# Editing an antibody against a Streptomyces REase domain protein

The target is the REase associating with pPIWI RE domain-containing protein from Streptomyces, possibly a single domain of it.

Target sequence: MAVRRQLDLHITKNGTTWRVDVKTWADPQGIAEQMRADPEGCSGLTVVIPEHLRGYTAVLNRVLGPFGARVITDLDLIAEVRAA

Starting antibody Fv, numbered sequentially along each chain: VH: DVQLQESGPSLVKPSQTLSLTCSVTGDSVSRHFWSWIRKFPGNRLEYMGYVKHDGSAEYNPSLKSRISITRDTSKNQYYLDLNSVTTEDTATYYCANLNVPYWGQGTLVTVSA VL: DIVLTQSPATLSVTPGNSVSLSCRASQSLLSFLHWYQQKSHESPRLLIKYASKRVSGIPSRFSGSGSGTDFTLSINSVETEDFGMYFCQQSLDIPYTFGGGTKLEIK

Structure prediction before any mutation:
Amino acid sequence: MAVRRQLDLHITKNGTTWRVDVKTWADPQGIAEQMRADPEGCSGLTVVIPEHLRGYTAVLNRVLGPFGARVITDLDLIAEVRAA
Amino acid sequence: DVQLQESGPSLVKPSQTLSLTCSVTGDSVSRHFWSWIRKFPGNRLEYMGYVKHDGSAEYNPSLKSRISITRDTSKNQYYLDLNSVTTEDTATYYCANLNVPYWGQGTLVTVSA
Amino acid sequence: DIVLTQSPATLSVTPGNSVSLSCRASQSLLSFLHWYQQKSHESPRLLIKYASKRVSGIPSRFSGSGSGTDFTLSINSVETEDFGMYFCQQSLDIPYTFGGGTKLEIK
Repeated sequence: MAVRRQLDLHITKNGTTWRVDVKTWADPQGIAEQMRADPEGCSGLTVVIPEHLRGYTAVLNRVLGPFGARVITDLDLIAEVRAA
Repeated sequence: DVQLQESGPSLVKPSQTLSLTCSVTGDSVSRHFWSWIRKFPGNRLEYMGYVKHDGSAEYNPSLKSRISITRDTSKNQYYLDLNSVTTEDTATYYCANLNVPYWGQGTLVTVSA
Repeated sequence: DIVLTQSPATLSVTPGNSVSLSCRASQSLLSFLHWYQQKSHESPRLLIKYASKRVSGIPSRFSGSGSGTDFTLSINSVETEDFGMYFCQQSLDIPYTFGGGTKLEIK
């Protein structure tokens, strides 16, 4: 379920809400620059990248974690929503 | 345009607390991470720490027992308190935004008896 | 902490010549490395962000290259206003750290 007023998407299941920003490709420097410029918007954000770019999750979590964001793949998100 | 300006004493005695203020215009201290950086004689730069958008702070471990970085959103200011200073804390102190190239002009603080 | 080692410590150059400044990291930064210039009695000025992206308003004679652990700032045809200190800074891990600097001086 998505709210189109802003770039962020919201998914709700069984009282759990994910605030999601989907990236279709990974540019770790560009993603970090964009997110670090607005830490309030970054707080509590789940950044989702395609599964084939899983190799970038470690560095993205390292640079964005202090800002309150986390980075997972689309397959990881599906698994989380199923488990909720 | 974002501007940062340091203010505070230029001379502090050993064992006292060094207290500086950064006044921010053109942006809100509640929107970004706001940092303190110092430059020692001999041109070595040290990242001291920052206050987050939520008011919490992260510190360089080398300073963690002596440093406090706080903010006042109503005045749009943030602060450095460095306790128990020695002559080795003599440096030019800069306030700066964490991810954007906005630096204050810097203020020299000398620690001397 | 991530250690950044800059070399040479001092670089003497005649205006008009080109130079390269080195920054080496103790672990891979990918491209989370930035270059600053600081002239006497001035605040640091960001030149290059993310290894190779020149900041708006910075002259095109400045360029950056490298990734991982080895990074280079190049100044093509050095001008008299370019003399001063140059620092690299990493933004991969907190605490962020700076290199020891390279002093660019007139030969």

All structures and binding effects here are predicted by computation, not measured in a laboratory.

## Loops of the heavy and light chains

Heavy-chain arginine 31 to serine: predicted binding deteriorates versus the starting antibody, which serves as the working design. The edit replaces a long, positive side chain in CDR-H1 with a short, neutral one. Neither antibody can be placed reliably on the target, so the loss cannot be traced to a contact.

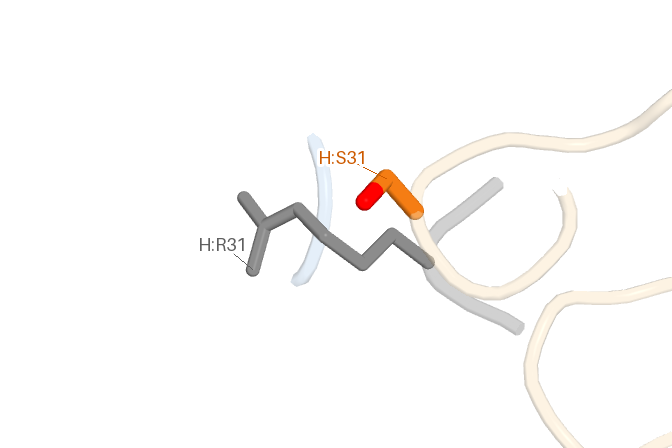
Heavy-chain arginine 31 to serine, with no target residue near enough to draw; close-ups show the old side chain in gray, the new in orange and target residues in blue. Only one of the repeated predictions is pictured each time, with dashes for its possible hydrogen bonds; a bond that most other predictions lack is treated as absent in the text.

If the working design undergoes the edit of light-chain tyrosine 96 to leucine, its complex with the target is predicted to form less readily. This CDR-L3 position stays hydrophobic but gives up its ring and hydroxyl. The binding geometry remains uncertain, and Tyr96 stays.

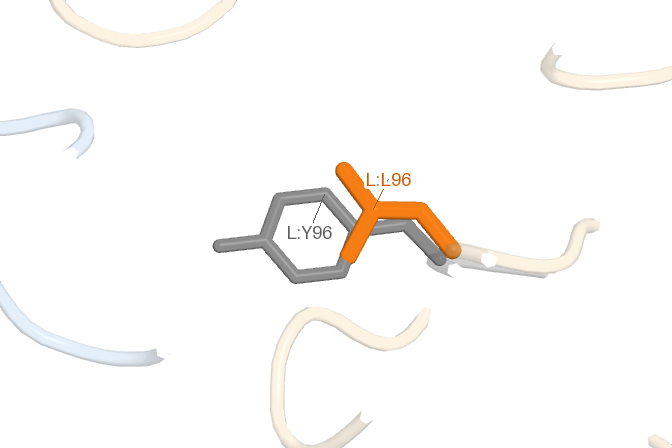
Light-chain tyrosine 96 to leucine, with no target residue near enough to draw.

Predicted affinity after heavy-chain tyrosine 50 to arginine is reduced. A flexible, charged side chain takes the place of an aromatic one in CDR-H2. With no trustworthy arrangement of the complex, it is unclear which difference matters.

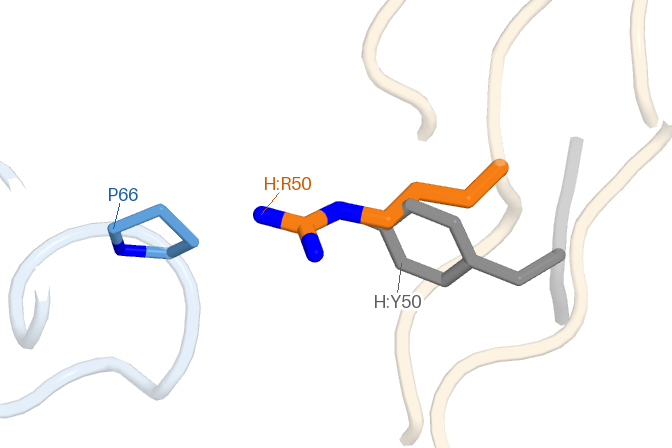
Heavy-chain tyrosine 50 to arginine, with target Pro66.

When it comes to heavy-chain leucine 98 to phenylalanine, modelled binding stays about where it was. The larger hydrophobic side chain in CDR-H3 seems tolerated, but it does not settle how the antibody sits. The working design keeps Leu98.

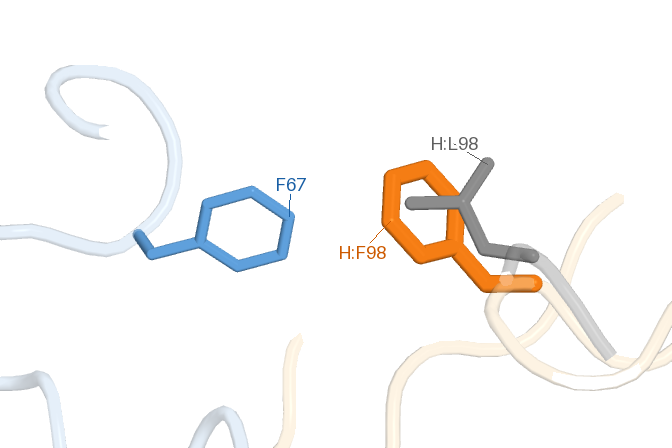
Heavy-chain leucine 98 to phenylalanine, with target Phe67.

Heavy-chain arginine 31 to lysine: computed binding weakens against the working design. Lysine keeps the positive charge that serine removed, so charge alone does not appear to replace arginine in this background. No dependable contacts are available to say why.

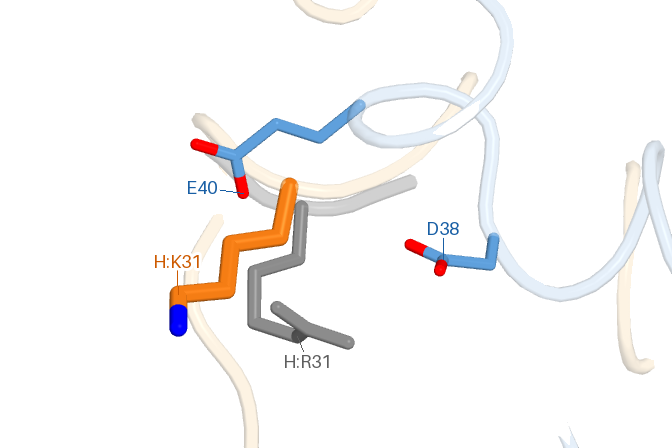
Heavy-chain arginine 31 to lysine, with target Asp38 and Glu40.

With light-chain tyrosine 96 changed to asparagine, the complex is expected to form less readily. A polar replacement has now failed alongside a hydrophobic one. Both lack the aromatic ring, which may be the useful feature, although the placement is too uncertain to confirm it.

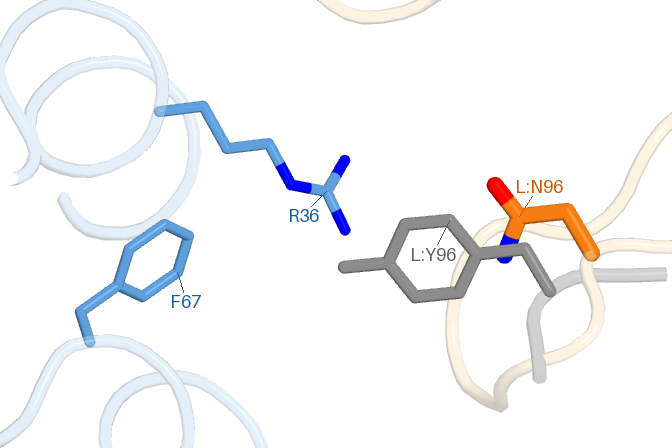
Light-chain tyrosine 96 to asparagine, with target Arg36 and Phe67.

After light-chain leucine 92 to phenylalanine, predicted affinity falls. This mutant swaps a branched side chain in CDR-L3 for a bulkier, flat one. Its fit to the target is unresolved, and the edit is dropped.

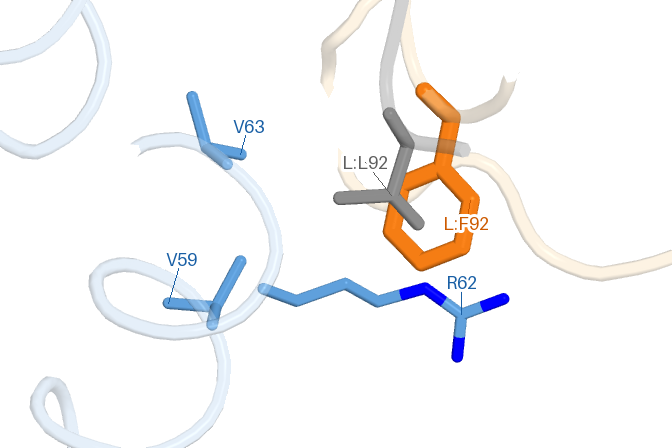
Light-chain leucine 92 to phenylalanine, with target Val59, Arg62 and Val63.

## In and around the first loop of each chain

As for heavy-chain phenylalanine 33 to tyrosine, modelled binding gets worse. The edit adds only a hydroxyl to a ring in CDR-H1. A buried hydroxyl is costly without a hydrogen-bond partner, but the complex is too poorly defined to show whether that applies here.

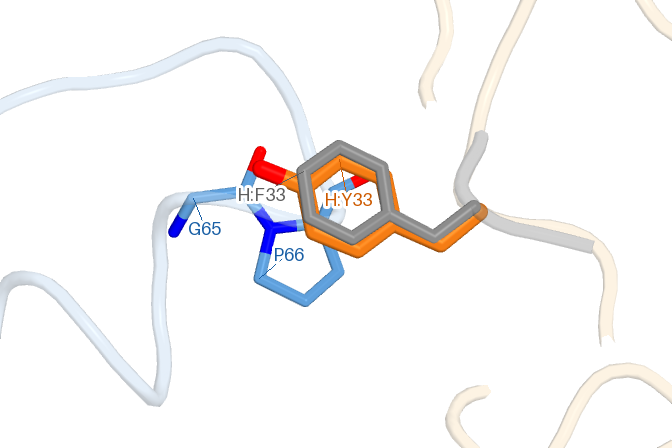
Heavy-chain phenylalanine 33 to tyrosine, with target Gly65 and Pro66.

Light-chain phenylalanine 32 to leucine: predicted binding declines from that of the working design. Leucine preserves the oily character of this CDR-L1 position while offering less surface. Again, no reliable binding mode emerges.

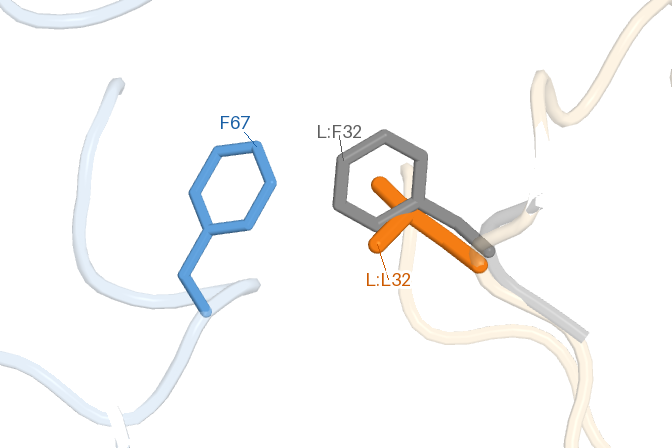
Light-chain phenylalanine 32 to leucine, with target Phe67.

If light-chain phenylalanine 32 goes to proline, the complex is predicted to form less readily. Proline removes the aromatic ring and also constrains the backbone. Contacts cannot be assigned, but the two mutants together suggest that the bulk or shape of Phe32 is worth keeping.

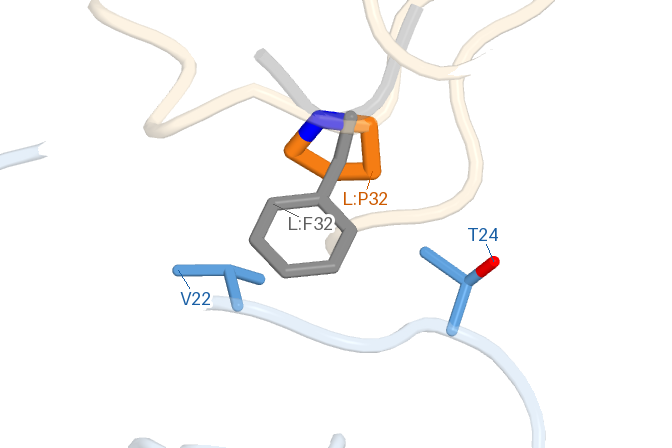
Light-chain phenylalanine 32 to proline, with target Val22 and Thr24.

Computed affinity after heavy-chain phenylalanine 33 to alanine is lower. Trimming the side chain to a methyl group removes most of its hydrophobic surface and leaves the antibody's placement in doubt. The edit is not kept.

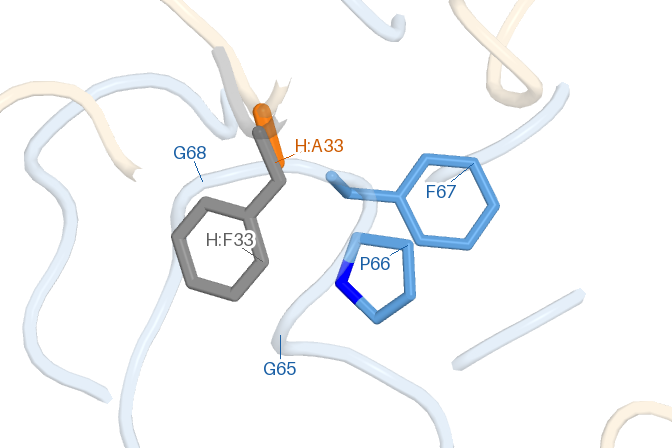
Heavy-chain phenylalanine 33 to alanine, with target Gly65, Pro66, Phe67 and Gly68.

Turning to light-chain leucine 92 to asparagine, in CDR-L3, predicted binding gets worse. Asparagine is close to leucine in size but polar. Since phenylalanine also lost ground, the position may prefer a moderately sized aliphatic side chain, though no firm geometry supports that inference.

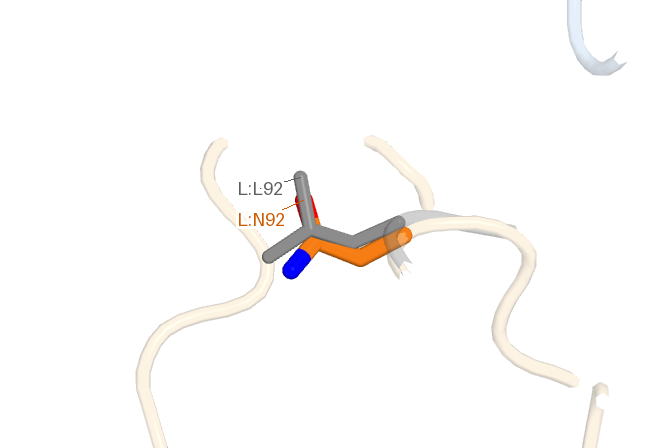
Light-chain leucine 92 to asparagine, with no target residue near enough to draw.

Heavy-chain phenylalanine 33 to methionine: predicted binding improves over the working design. The antibody now takes up a credible position on the target, with Met33 resting against target Phe67, a helix residue.

Methionine is hydrophobic, unbranched and flexible, and its sulfur interacts well with aromatic rings. It may adapt to a space that suits the rigid rings of phenylalanine and tyrosine poorly, while supplying the reach that alanine lacks. This mutant becomes the working design.

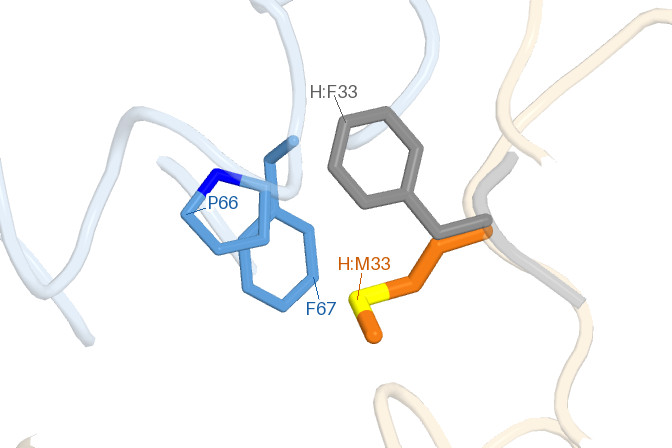
Heavy-chain phenylalanine 33 to methionine, with target Pro66 and Phe67.

If the new working design undergoes the edit of heavy-chain arginine 31 to lysine, its complex is expected to form about as readily. Arg31 lies against target Glu40, and lysine keeps that contact while adding a salt bridge to it.

An exposed ion pair often gains little, because both charges must give up some contact with water, and that may be the case here. The same edit was unfavorable before Met33 was present, so its effect seems to depend on the background. Arg31 stays.

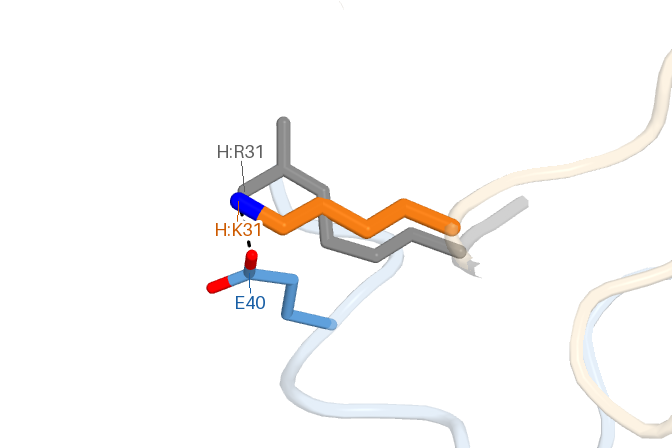
Heavy-chain arginine 31 to lysine in the Met33 background, with target Glu40.

Predicted affinity after light-chain leucine 30 to tyrosine is improved. Leu30, in CDR-L1, only grazes target Val59, whereas the longer tyrosine lies firmly against it. A broad ring is well suited to covering a small hydrophobic side chain on a helix.

The rest of the interface shifts too. Heavy-chain His32 and Lys52 gain hydrogen bonds to the target backbone at Ala37 and Pro66, respectively, and light-chain Gln27 gains one to target Arg62. Meanwhile, heavy-chain Tyr50 leaves target Pro66, heavy-chain Asn99 leaves target Phe67, and light-chain Lys53 no longer rests against target Glu33. The benefit may therefore reflect both the local fit and a reseating of the antibody. Tyr30 joins Met33 in the working design.

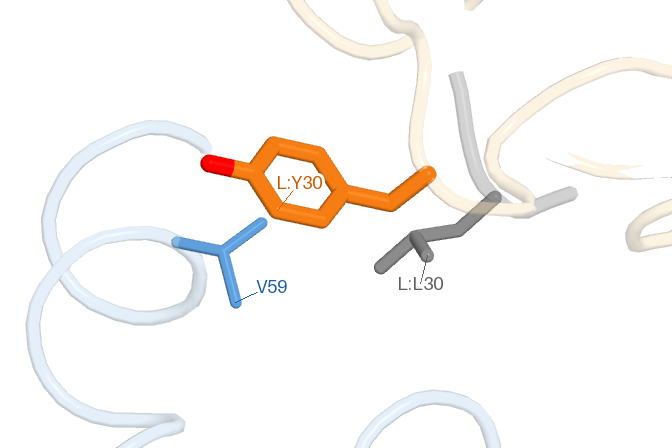
Light-chain leucine 30 to tyrosine, with target Val59.

## Charged positions on the light chain

Now, when it comes to light-chain aspartate 93 to serine, modelled binding gets much worse. Asp93, in CDR-L3, forms a salt bridge with target Arg62. Serine still makes a hydrogen bond to that arginine, but offers no negative charge.

Elsewhere, heavy-chain His32 loses its hydrogen bond to target Ala37, heavy-chain Asn99 trades target Arg36 for Phe67, and light-chain Phe32 trades target Val59 for Gln29. Heavy-chain His53 picks up a contact with target Ser43. These new contacts do not make up the loss, which suggests that the charge pair helps hold the wider interface in register. Asp93 is retained.

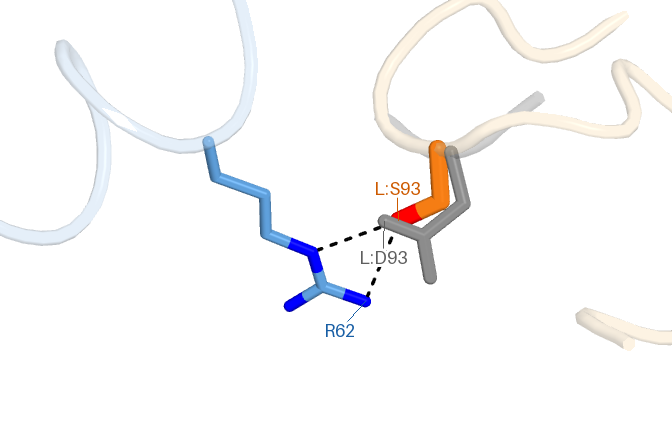
Light-chain aspartate 93 to serine, with target Arg62.

Light-chain lysine 53 to serine: predicted binding deteriorates versus the working design. Lys53 reaches from CDR-L2 to form a salt bridge with Asp27 in a target loop. The short, neutral serine only brushes target Gln29.

Heavy-chain Asn99 and light-chain Phe32 also lose their contacts with target Arg36, and light-chain Ser31 comes away from target Gln29. The lysine's length and charge probably help secure this side of the interface, and it stays in place.

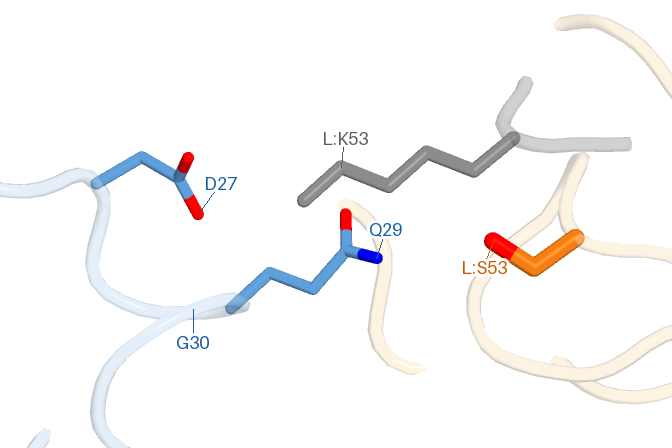
Light-chain lysine 53 to serine, with target Asp27, Gln29 and Gly30.

## The heavy chain beside target Ala37

If the working design undergoes the edit of heavy-chain histidine 32 to arginine, its complex is predicted to form more readily. Both versions of this CDR-H1 residue make a hydrogen bond to the backbone of target Ala37. The contact gained lies elsewhere, as heavy-chain Asn99 returns to target Phe67.

That contact also appeared in the much poorer Ser93 mutant, so the contacts alone do not fully explain the gain. Arginine may offer better hydrogen-bond geometry, or its positive charge may suit the neighborhood of target Asp38 and Glu40, although no salt bridge from it is seen. The edit is carried forward.

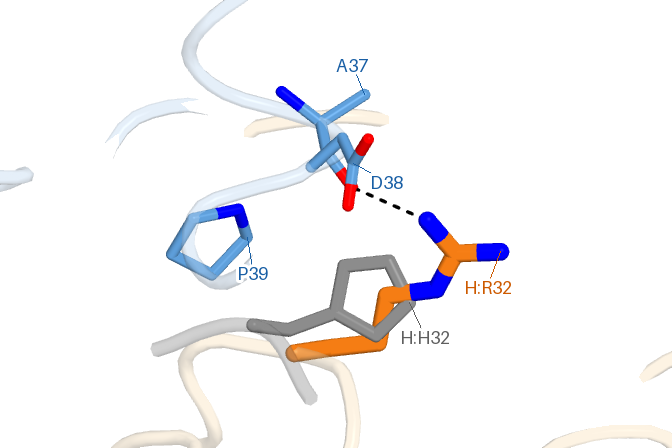
Heavy-chain histidine 32 to arginine, with target Ala37, Asp38 and Pro39.

## The assembled interface

The best design overall combines heavy-chain Arg32 and Met33 with light-chain Tyr30. It is predicted to bind far better than the starting antibody, and its modelled interface is moderately confident.

Final sequence: VH: DVQLQESGPSLVKPSQTLSLTCSVTGDSVSRRMWSWIRKFPGNRLEYMGYVKHDGSAEYNPSLKSRISITRDTSKNQYYLDLNSVTTEDTATYYCANLNVPYWGQGTLVTVSA VL: DIVLTQSPATLSVTPGNSVSLSCRASQSLYSFLHWYQQKSHESPRLLIKYASKRVSGIPSRFSGSGSGTDFTLSINSVETEDFGMYFCQQSLDIPYTFGGGTKLEIK

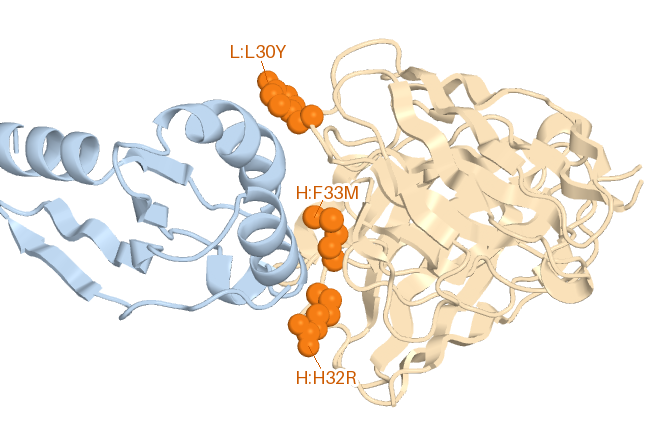
The whole final complex, with the target in pale blue, the antibody in pale orange and side chains that differ from the start as orange spheres.

The predictions favor a binder that covers the target's helical hydrophobic surface at Val59, Val63, Pro66 and Phe67. Target Phe67 is best met by a flexible methionine at heavy-chain 33, and target Val59 by the ring of light-chain Tyr30. Light-chain Phe32 spans target Ala32, Arg36, Val59 and Val63, while light-chain Ile94 lies against target Pro66.

Around this surface, they favor complementary charges. The strongest evidence is for an acidic residue at light-chain 93 facing target Arg62, followed by a long, basic one at light-chain 53 facing target Asp27. Light-chain framework Lys49 also pairs with target Glu33, though it is not tested by an edit.

Hydrogen bonds complete the modelled fit. Heavy-chain Arg32, preferred to histidine, binds the target backbone at Ala37, and heavy-chain Lys52 does so at Pro66. Light-chain Tyr50 and Ser91 engage target Arg36, and light-chain Gln27 engages target Arg62.

The predictions argue against serine at light-chain 53 or 93, and against tyrosine, alanine or a return to phenylalanine at heavy-chain 33. More tentatively, since those edits lack a reliable geometry, they favor keeping heavy-chain Tyr50 and light-chain Phe32, Leu92 and Tyr96. A new salt bridge is not enough in itself, as the one from heavy-chain Lys31 to target Glu40 brings no clear predicted gain.